Q: The target is a DUF6950 domain-containing protein from Brevundimonas: MHPMLKRAAATQACMDRFAFKPVEPGVRDCRDLGAHNLHHMGRSAKLLNGWKGKTWASALRYIRKQGCTDLPALIDKMGLERIPPAAALPGDLIGLPTESEGFGCSLAVALDNGRALALNPATGLIEPVTPKAFVAAWRV

The starting antibody Fv is: VH: EVQLVQSGAEVKKPGASVKVSCKASGYTSTLQRDHWVRQAPGQGLEWIGGIVSAFDVAIYRRKFQGRVTMTADTSTSTVYMELSSLRSEDTAVYYCARAKKTHLKYWGQGTLVTVSS VL: DVQVTQSPSSLSASVGDRVTITCRSSQSVLAFFGISGLSWYLHKPGKAPQLLIYEVSNRASGVPDRFSGSGSGTDFTLTISSLQPEDFATYYCMQRHFMRITFGQGTKVEIK

A model of the two together, with the target as the first chain:
């Protein structure tokens, strides 16, 4: 499959499963979103899937057990290359600002035209947003 | 430590608009959620709406939908609330507040807006 | 829309009294990942509201230990174990769910 067609299919799969649905930690959350996208991009999500708990504290304990200070460090450990957020292609991972103390970011999936599929902290839905601030981005 | 400083008192006629500013110092630089709350004479606290600056998204109480706009200027660390089509019942002290997690930890000093003929 | 009702609307008390204020929400408070929460505020005329209790039972920094919060689901309580002269004020509970906020109508605590 041509690489850009693969990216379009992966982002469509994320949209189909997650778009406009309420966040539900442990069931439908940013870890889930990231792992689902990696799966459709043909990449391992092993480190993301290894976290099993439903609480903020259990997630941080898991990240720290992997030798990582935060979620961006865990994504780095997965072997994904950091890129400038402006260089993100559909299907790349985006780290957005978050209130989850110690996490470092909230994971999102890049869409076209500067959009990302992300938890909207105002509505509580996973939906396309156009962020004005970024923590990190990774080539998938 | 965050400090919020609001613009000064305003007197307006019915049908006009008012824009109140809230400037933050003592920065938190990640995700910021700012809210506007008012208290009319003899009334309780009333939430008007809030803005998430990093996402440029505002959510308003249904009562105010269509009359209120909230904006942020990150270069000056200032958020704004503009209330249009003013009525006498909009006379109140307007507070900005900055959330931490689930609660409003930091509050501005308040801005009296008086709407009178 | 979430509705939040406080009881009583007002009360008269003396210094040293134990005061109990209740708060009932039409929607259960979900304290998971900070998605929602219940907090208590003190408000005096001419001053900004002051945070007392966050996430049901945690005292804010600098708040005396005579203030305590408890409850779960839809029913919550603020208790002042021994009322002091500076505690005569109006108290509000507040529920947050993501960005949306609802205040209770307030409880005015007056000197007897």
């Amino acid at each position: 499959m041509h690489p850009m067609l693969k990216r379009a299919a992966a982002t469509q799969a994320c949209m189909d499963r997650f778009a406009f649905k309420p966040v539900e930690p442990g069931v439908r959350d940013c870890r889930d979103l990231g792992a689902h996208n990696l799966h459709h991009m043909g990449r391992s999500a092993k480190l993301l899937n290894g976290w099993k708990g439903k609480t903020w504290a259990s997630a941080l304990r898991y990240i720290r057990k992997q030798g990582c200070t935060d979620l961006p460090a865990l994504i780095d450990k997965m072997g994904l290359e950091r890129i400038p957020p402006a260089a993100a292609l559909p299907g790349d991972l985006i780290g957005l600002p978050t209130e989850s103390e110690g996490f470092g970011c909230s994971l999102a999936v890049a869409l076209d035209n500067g959009r990302a599929l992300a938890l909207n902290p105002a509505t509580g839905l996973i939906e396309p947003v156009t962020p004005k601030a970024f923590v990190a981005a990774w080539r998938v | 430590e965050v400090q919020l400083v609001q613009s000064g008192a305003e007197v307006k006629k019915p049908g006009a608009s008012v824009k109140v500013s809230c400037k933050a110092s003592g920065y938190t630089s990640t995700l910021q959620r700012d809210h506007w709350v008012r208290q009319a004479p003899g009334q309780g606290l009333e939430w008007i709406g809030g803005i998430v600056s990093a996402f440029d998204v505002a959510i308003y109480r249904r009562k105010f939908q269509g009359r209120v706009t909230m904006t942020a200027d990150t270069s000056t660390s200032t958020v704004y609330m503009e209330l249009s089509s003013l009525r006498s019942e909009d006379t109140a002290v307007y507070y900005c507040a900055r959330a931490k997690k689930t609660h409003l930890k930091y509050w501005g000093q308040g801005t009296l807006v008086t709407v009178s003929s | 829309d979430v509705q939040v009702t406080q009881s009583p609307s007002s009360l008269s008390a003396s210094v040293g009294d134990r005061v109990t204020i209740t708060c009932r929400s039409s929607q259960s408070v979900l304290a998971f990942f900070g998605i929602s929460g219940l907090s208590w505020y003190l408000h005096k005329p001419g001053k900004a509201p002051q945070l007392l209790i966050y996430e049901v039972s945690n005292r804010a920094s600098g708040v005396p230990d005579r203030f305590s919060g408890s409850g779960s689901g839809t029913d919550f309580t603020l208790t002042i174990s021994s009322l002091q002269p500076e505690d005569f004020a109006t108290y509000y509970c507040m529920q947050r769910h993501f960005m949306r906020i609802t205040f209770g109508q307030g409880t005015k605590v007056e000197i007897k």

A: Every structure here is a computed model of target and binder together, and every outcome is a prediction, not a measurement.

Q: Numbering each chain sequentially, what does heavy L31T+R33H do?

A: Predicted affinity falls sharply, so the start remains the template. In CDR-H1, heavy Leu31 lies against the target's loop residues Pro97, Thr98 and Glu99, while heavy Arg33 forms a salt bridge with that glutamate. The variant cannot be placed reliably, perhaps because threonine offers less nonpolar surface and histidine is short and mostly uncharged.

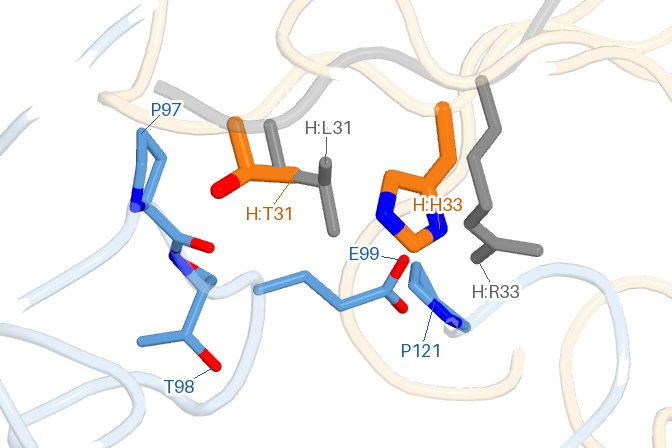
Heavy L31T+R33H beside target Pro97, Thr98 and Glu99, with old side chains gray, new ones orange and target residues blue. The close-ups each come from a single predicted structure, whose polar contacts are dashed; the text follows the consensus of the predictions, so the two can differ.

Q: What about heavy V52I + light F33G?

A: This step is predicted to be helpful and becomes the template. Heavy Ile52, in CDR-H2, keeps valine's contact with target Pro121 and also reaches Ala122. In CDR-L1, light Gly33 gives up a ring that rested on target Pro25 and Trp56, and neighboring light Phe32 now meets that tryptophan. Light Arg96 gains a salt bridge to target Glu99, while light Phe98 leaves target Val23. Either mutation could carry the benefit.

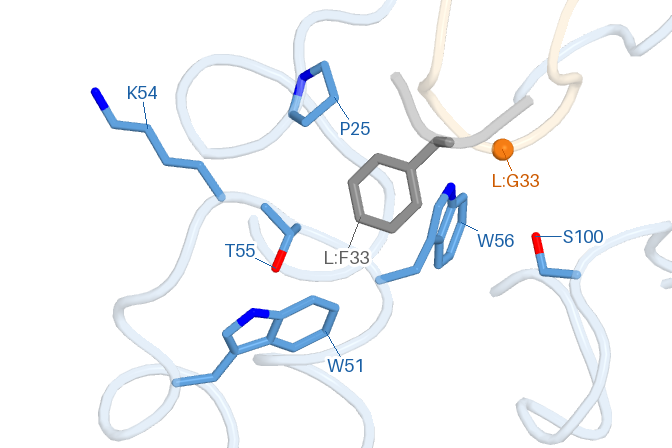
Light F33G near target Pro25 and Trp56.

Q: And heavy F55R + light R96Y?

A: The pair is predicted to be very harmful and is dropped. No dependable complex emerges. Heavy Phe55 sits against target Leu96, Pro121 and Val129, a hydrophobic patch that probably suits arginine poorly, and tyrosine cannot reproduce light Arg96's salt bridge.

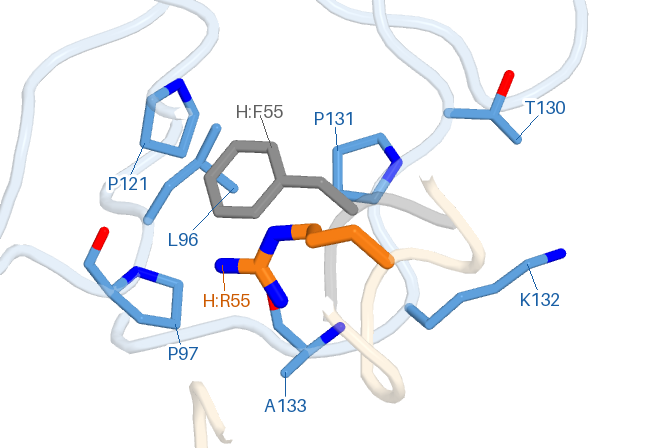
Heavy F55R overlaid on the template's pose, near target Leu96 and Pro121.

Q: How does heavy F55H + light F32P fare?

A: Predicted affinity drops steeply, and the template stands. Two phenyl rings go at once, one from the hydrophobic patch and one from Trp56 in a target helix. Either loss may matter, but the variant's position is too uncertain to show new contacts.

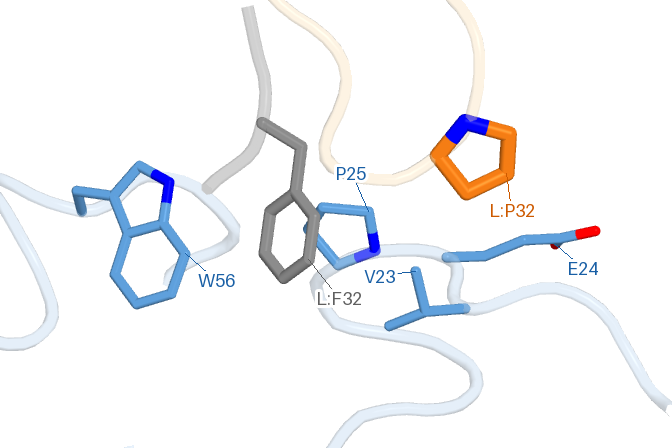
Light F32P superimposed on the template's pose, near target Pro25 and Trp56.

Q: What happens with heavy R33W alone?

A: It is predicted to be severely harmful and is not kept. The model finds no convincing fit. Tryptophan is bulky and neutral, so the result suggests that target Glu99 needs the charge and flexible reach of heavy Arg33.

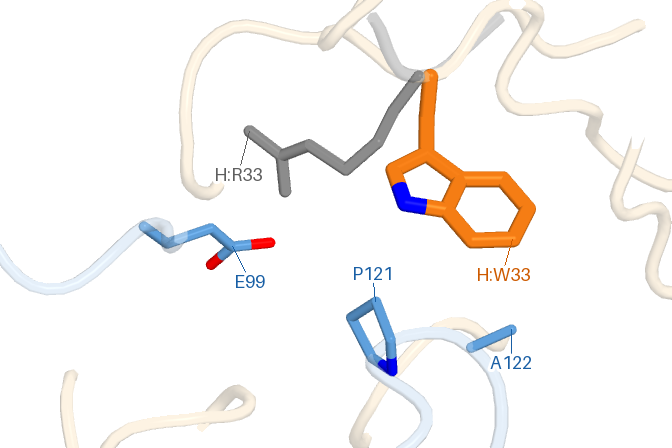
Heavy R33W laid over the template's pose, beside target Glu99, Pro121 and Ala122.

Q: And heavy A54V + light G33F?

A: Predicted affinity falls a long way, so neither carries forward. Heavy Val54 keeps alanine's backbone hydrogen bond to target Lys132 and adds contact with Pro97 and Ala133. Light Phe33 returns to target Pro25 and Trp56, with a backbone hydrogen bond to the latter, and light Phe98 regains target Val23. However, light Phe32 loses the tryptophan and heavy Thr30 loses target Pro97. The added bulk may displace more useful contacts.

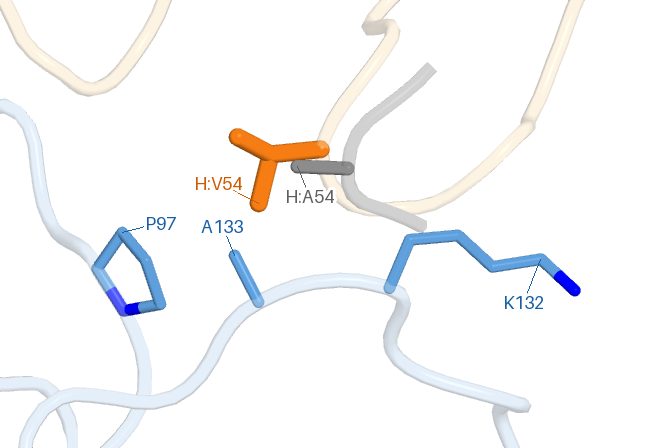
Heavy A54V with target Pro97, Lys132 and Ala133.

Q: What does light M99L do?

A: Predicted affinity rises, and the mutation joins the template. Both versions of this CDR-L3 residue touch target Ala122 and share a backbone hydrogen bond with it, so the contacts do not explain the gain. Leucine, being less flexible, may cost less to hold in place.

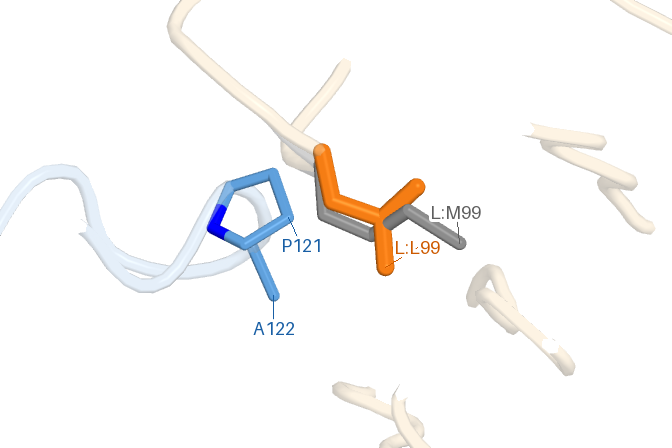
Light M99L beside target Pro121 and Ala122.

Q: How about heavy I52M?

A: That is predicted to be harmful, so isoleucine stays. Methionine still meets target Pro121 and Ala122, and light Phe98 gains contact with the latter, but heavy Ala54 loses a backbone hydrogen bond to target Ala133. The stiffer isoleucine may position CDR-H2 better.

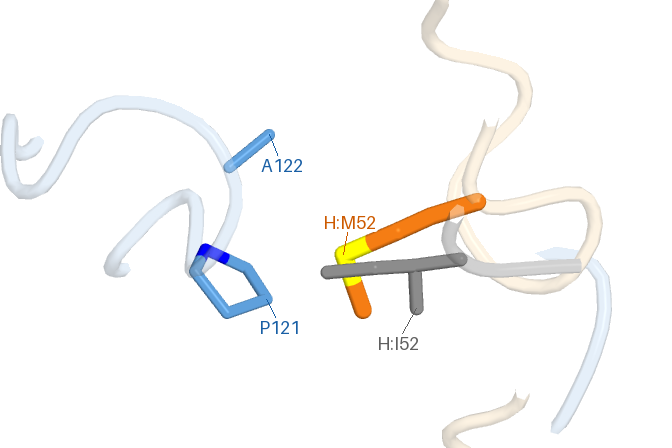
Heavy I52M next to target Pro121 and Ala122.

Q: What comes of heavy A54E + light F98N?

A: Predicted affinity falls, and the template is unchanged. Heavy Glu54 retains the backbone bonds and adds contact with target Pro97 and Ala133. Light Phe98 covers target Thr123 and Gly124, whereas asparagine meets only the threonine, hydrogen bonding to its backbone. Either the lost ring or the new charge could outweigh these additions.

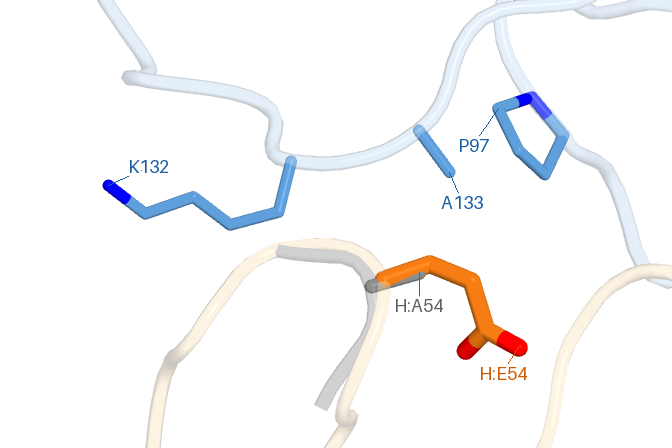
Heavy A54E among target Pro97, Lys132 and Ala133.

Q: And heavy T30F+R33H?

A: This step is predicted to be strongly harmful and is set aside. Heavy Phe30 leans on target Pro97, which threonine only grazes. Heavy His33 still touches target Glu99 but forms no salt bridge, and heavy Val57 loses target Ala122. The missing charge is the likely cause, since every replacement of heavy Arg33 so far comes with a large predicted loss.

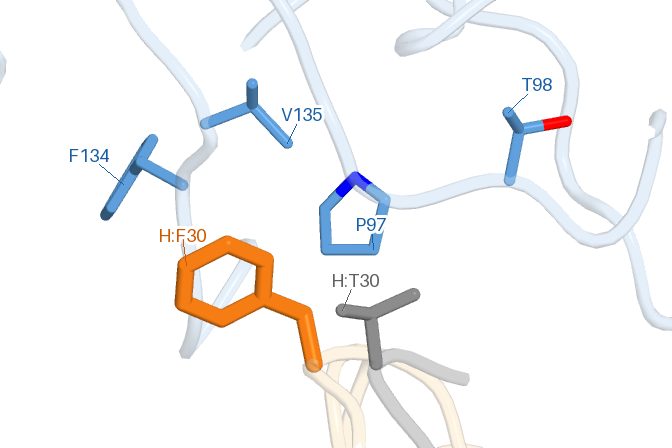
Heavy T30F near target Pro97 and Thr98.

Q: What about heavy A54S + light L99M?

A: Predicted affinity declines, so both are discarded. Heavy Ser54 keeps the backbone bond to target Lys132 but loses the one to Ala133. Light Met99 contacts target Ala122 as leucine does, yet it reverses an earlier predicted gain, so serine cannot take all the blame.

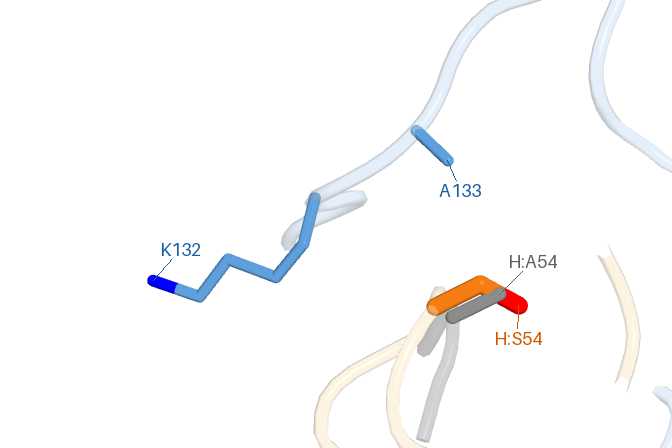
Heavy A54S beside target Lys132 and Ala133.

Q: How does heavy S53A + light L99I turn out?

A: The pair is predicted to be helpful and gives the new template. Heavy Ala53, like serine, only brushes target Lys132, and light Ile99 preserves the contact and backbone bond with target Ala122. The contacts reveal neither the reason nor which mutation matters.

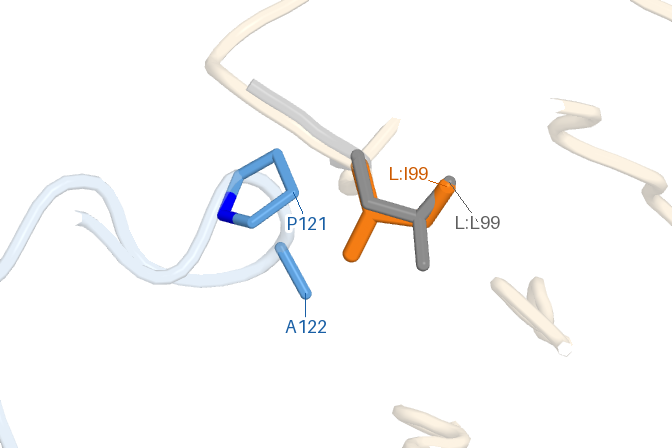
Light L99I with target Pro121 and Ala122.

Q: And light F98P+I99L?

A: Predicted affinity plunges, and the template holds. Light Pro98 touches target Ala122 and Thr123 but leaves Gly124, while light Leu99 keeps isoleucine's contacts. A new hydrogen bond from heavy Thr30 to the backbone of target Thr98 does not compensate. Since leucine serves in an earlier template, suspicion falls on proline, which removes the aromatic ring and constrains the loop.

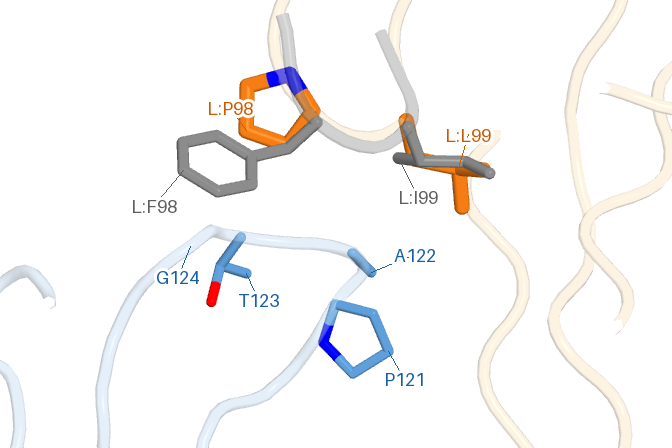
Light F98P+I99L along target Ala122, Thr123 and Gly124.

Q: What does heavy F55I+D56S do?

A: It is predicted to be very harmful and is left behind. Heavy Ile55 reaches target Pro121 and Val129 but no longer Leu96. Heavy Ser56 stays against target Lys132 and adds a hydrogen bond to the backbone of Thr130, while heavy Val57 loses target Ala122. An underfilled hydrophobic patch is a plausible cause, though removing a negative charge near lysine may contribute.

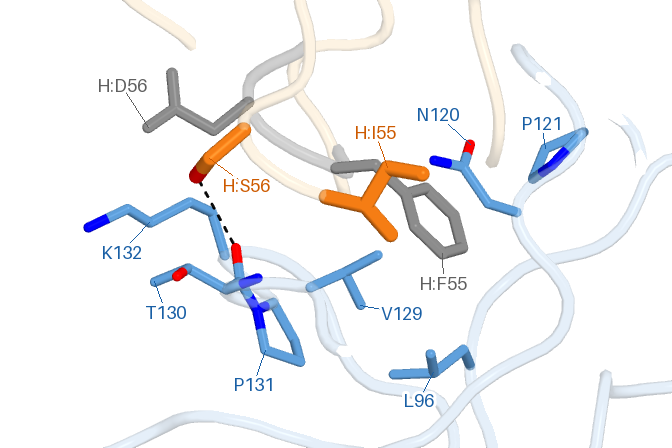
Heavy F55I+D56S with target Leu96, Pro121, Val129, Thr130 and Lys132.

Q: How about light F32H?

A: It is predicted to be harmless but brings no clear gain, so the template keeps phenylalanine. Histidine maintains the contact with target Trp56 and loses that with Glu99, suggesting that the latter adds little.

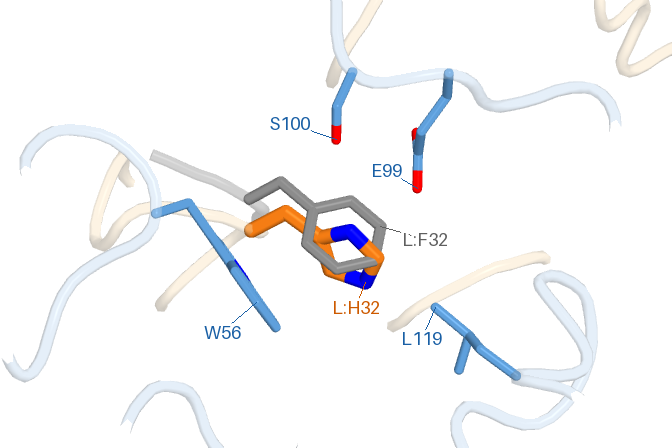
Light F32H near target Trp56 and Glu99.

Q: And heavy A54T+F55Y?

A: Predicted affinity is about level, and the template stays. Heavy Thr54 keeps the backbone bond to target Lys132 and touches Ala133. Heavy Tyr55 still covers the hydrophobic patch and hydrogen bonds to the backbone of target Pro97, which heavy Leu31 no longer contacts. Keeping a large aromatic ring probably explains the tolerance.

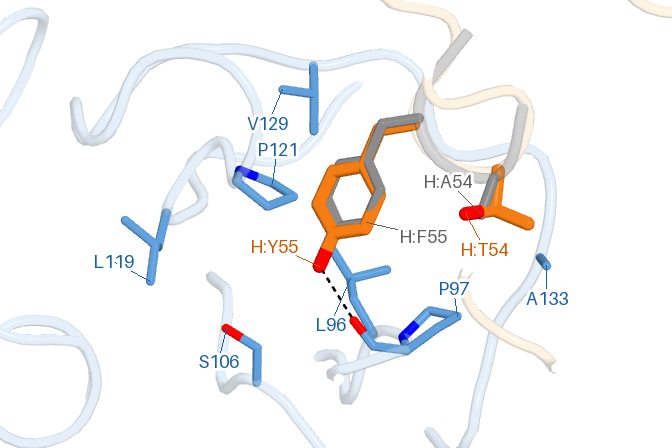
Heavy A54T+F55Y among target Leu96, Pro97, Pro121, Val129 and Ala133.

Q: Which design ranks best overall?

A: The one carrying heavy V52I+S53A and light F33G+M99I, whose predicted affinity is far above the start's. Its sequence is: VH: EVQLVQSGAEVKKPGASVKVSCKASGYTSTLQRDHWVRQAPGQGLEWIGGIIAAFDVAIYRRKFQGRVTMTADTSTSTVYMELSSLRSEDTAVYYCARAKKTHLKYWGQGTLVTVSS VL: DVQVTQSPSSLSASVGDRVTITCRSSQSVLAFGGISGLSWYLHKPGKAPQLLIYEVSNRASGVPDRFSGSGSGTDFTLTISSLQPEDFATYYCMQRHFIRITFGQGTKVEIK

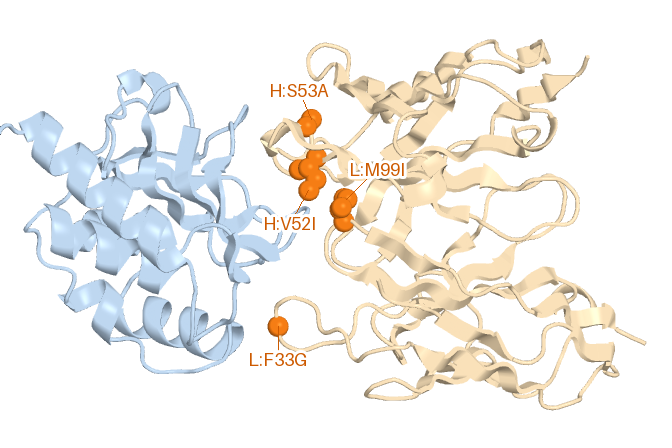
The final complex, with the target pale blue, the binder pale orange and side chains that differ from the start as orange spheres.

Q: What does this target want from a binder?

A: The predictions favor positive charge at target Glu99, supplied by heavy Arg33 and light Arg96, with the clearest evidence for the former. They also favor a large aromatic, phenylalanine or perhaps tyrosine, at heavy 55 over target Leu96, Pro121 and Val129.

Along the target loop from Pro121 to Gly124, they prefer branched hydrophobic side chains to methionine: isoleucine at heavy 52 and isoleucine or leucine at light 99, with light Phe98 alongside. Backbone hydrogen bonds tie light 99 to target Ala122 and heavy 54 to target Lys132. At target Trp56, either phenylalanine or histidine serves at light 32, next to light Gly33.

The predictions argue against replacing heavy Arg33 and, less certainly because the mutations come in pairs, against giving up the large rings at heavy 55 and light 98 or restoring one at light 33. No replacement for heavy Ala54 shows an advantage, even when it touches more of the target.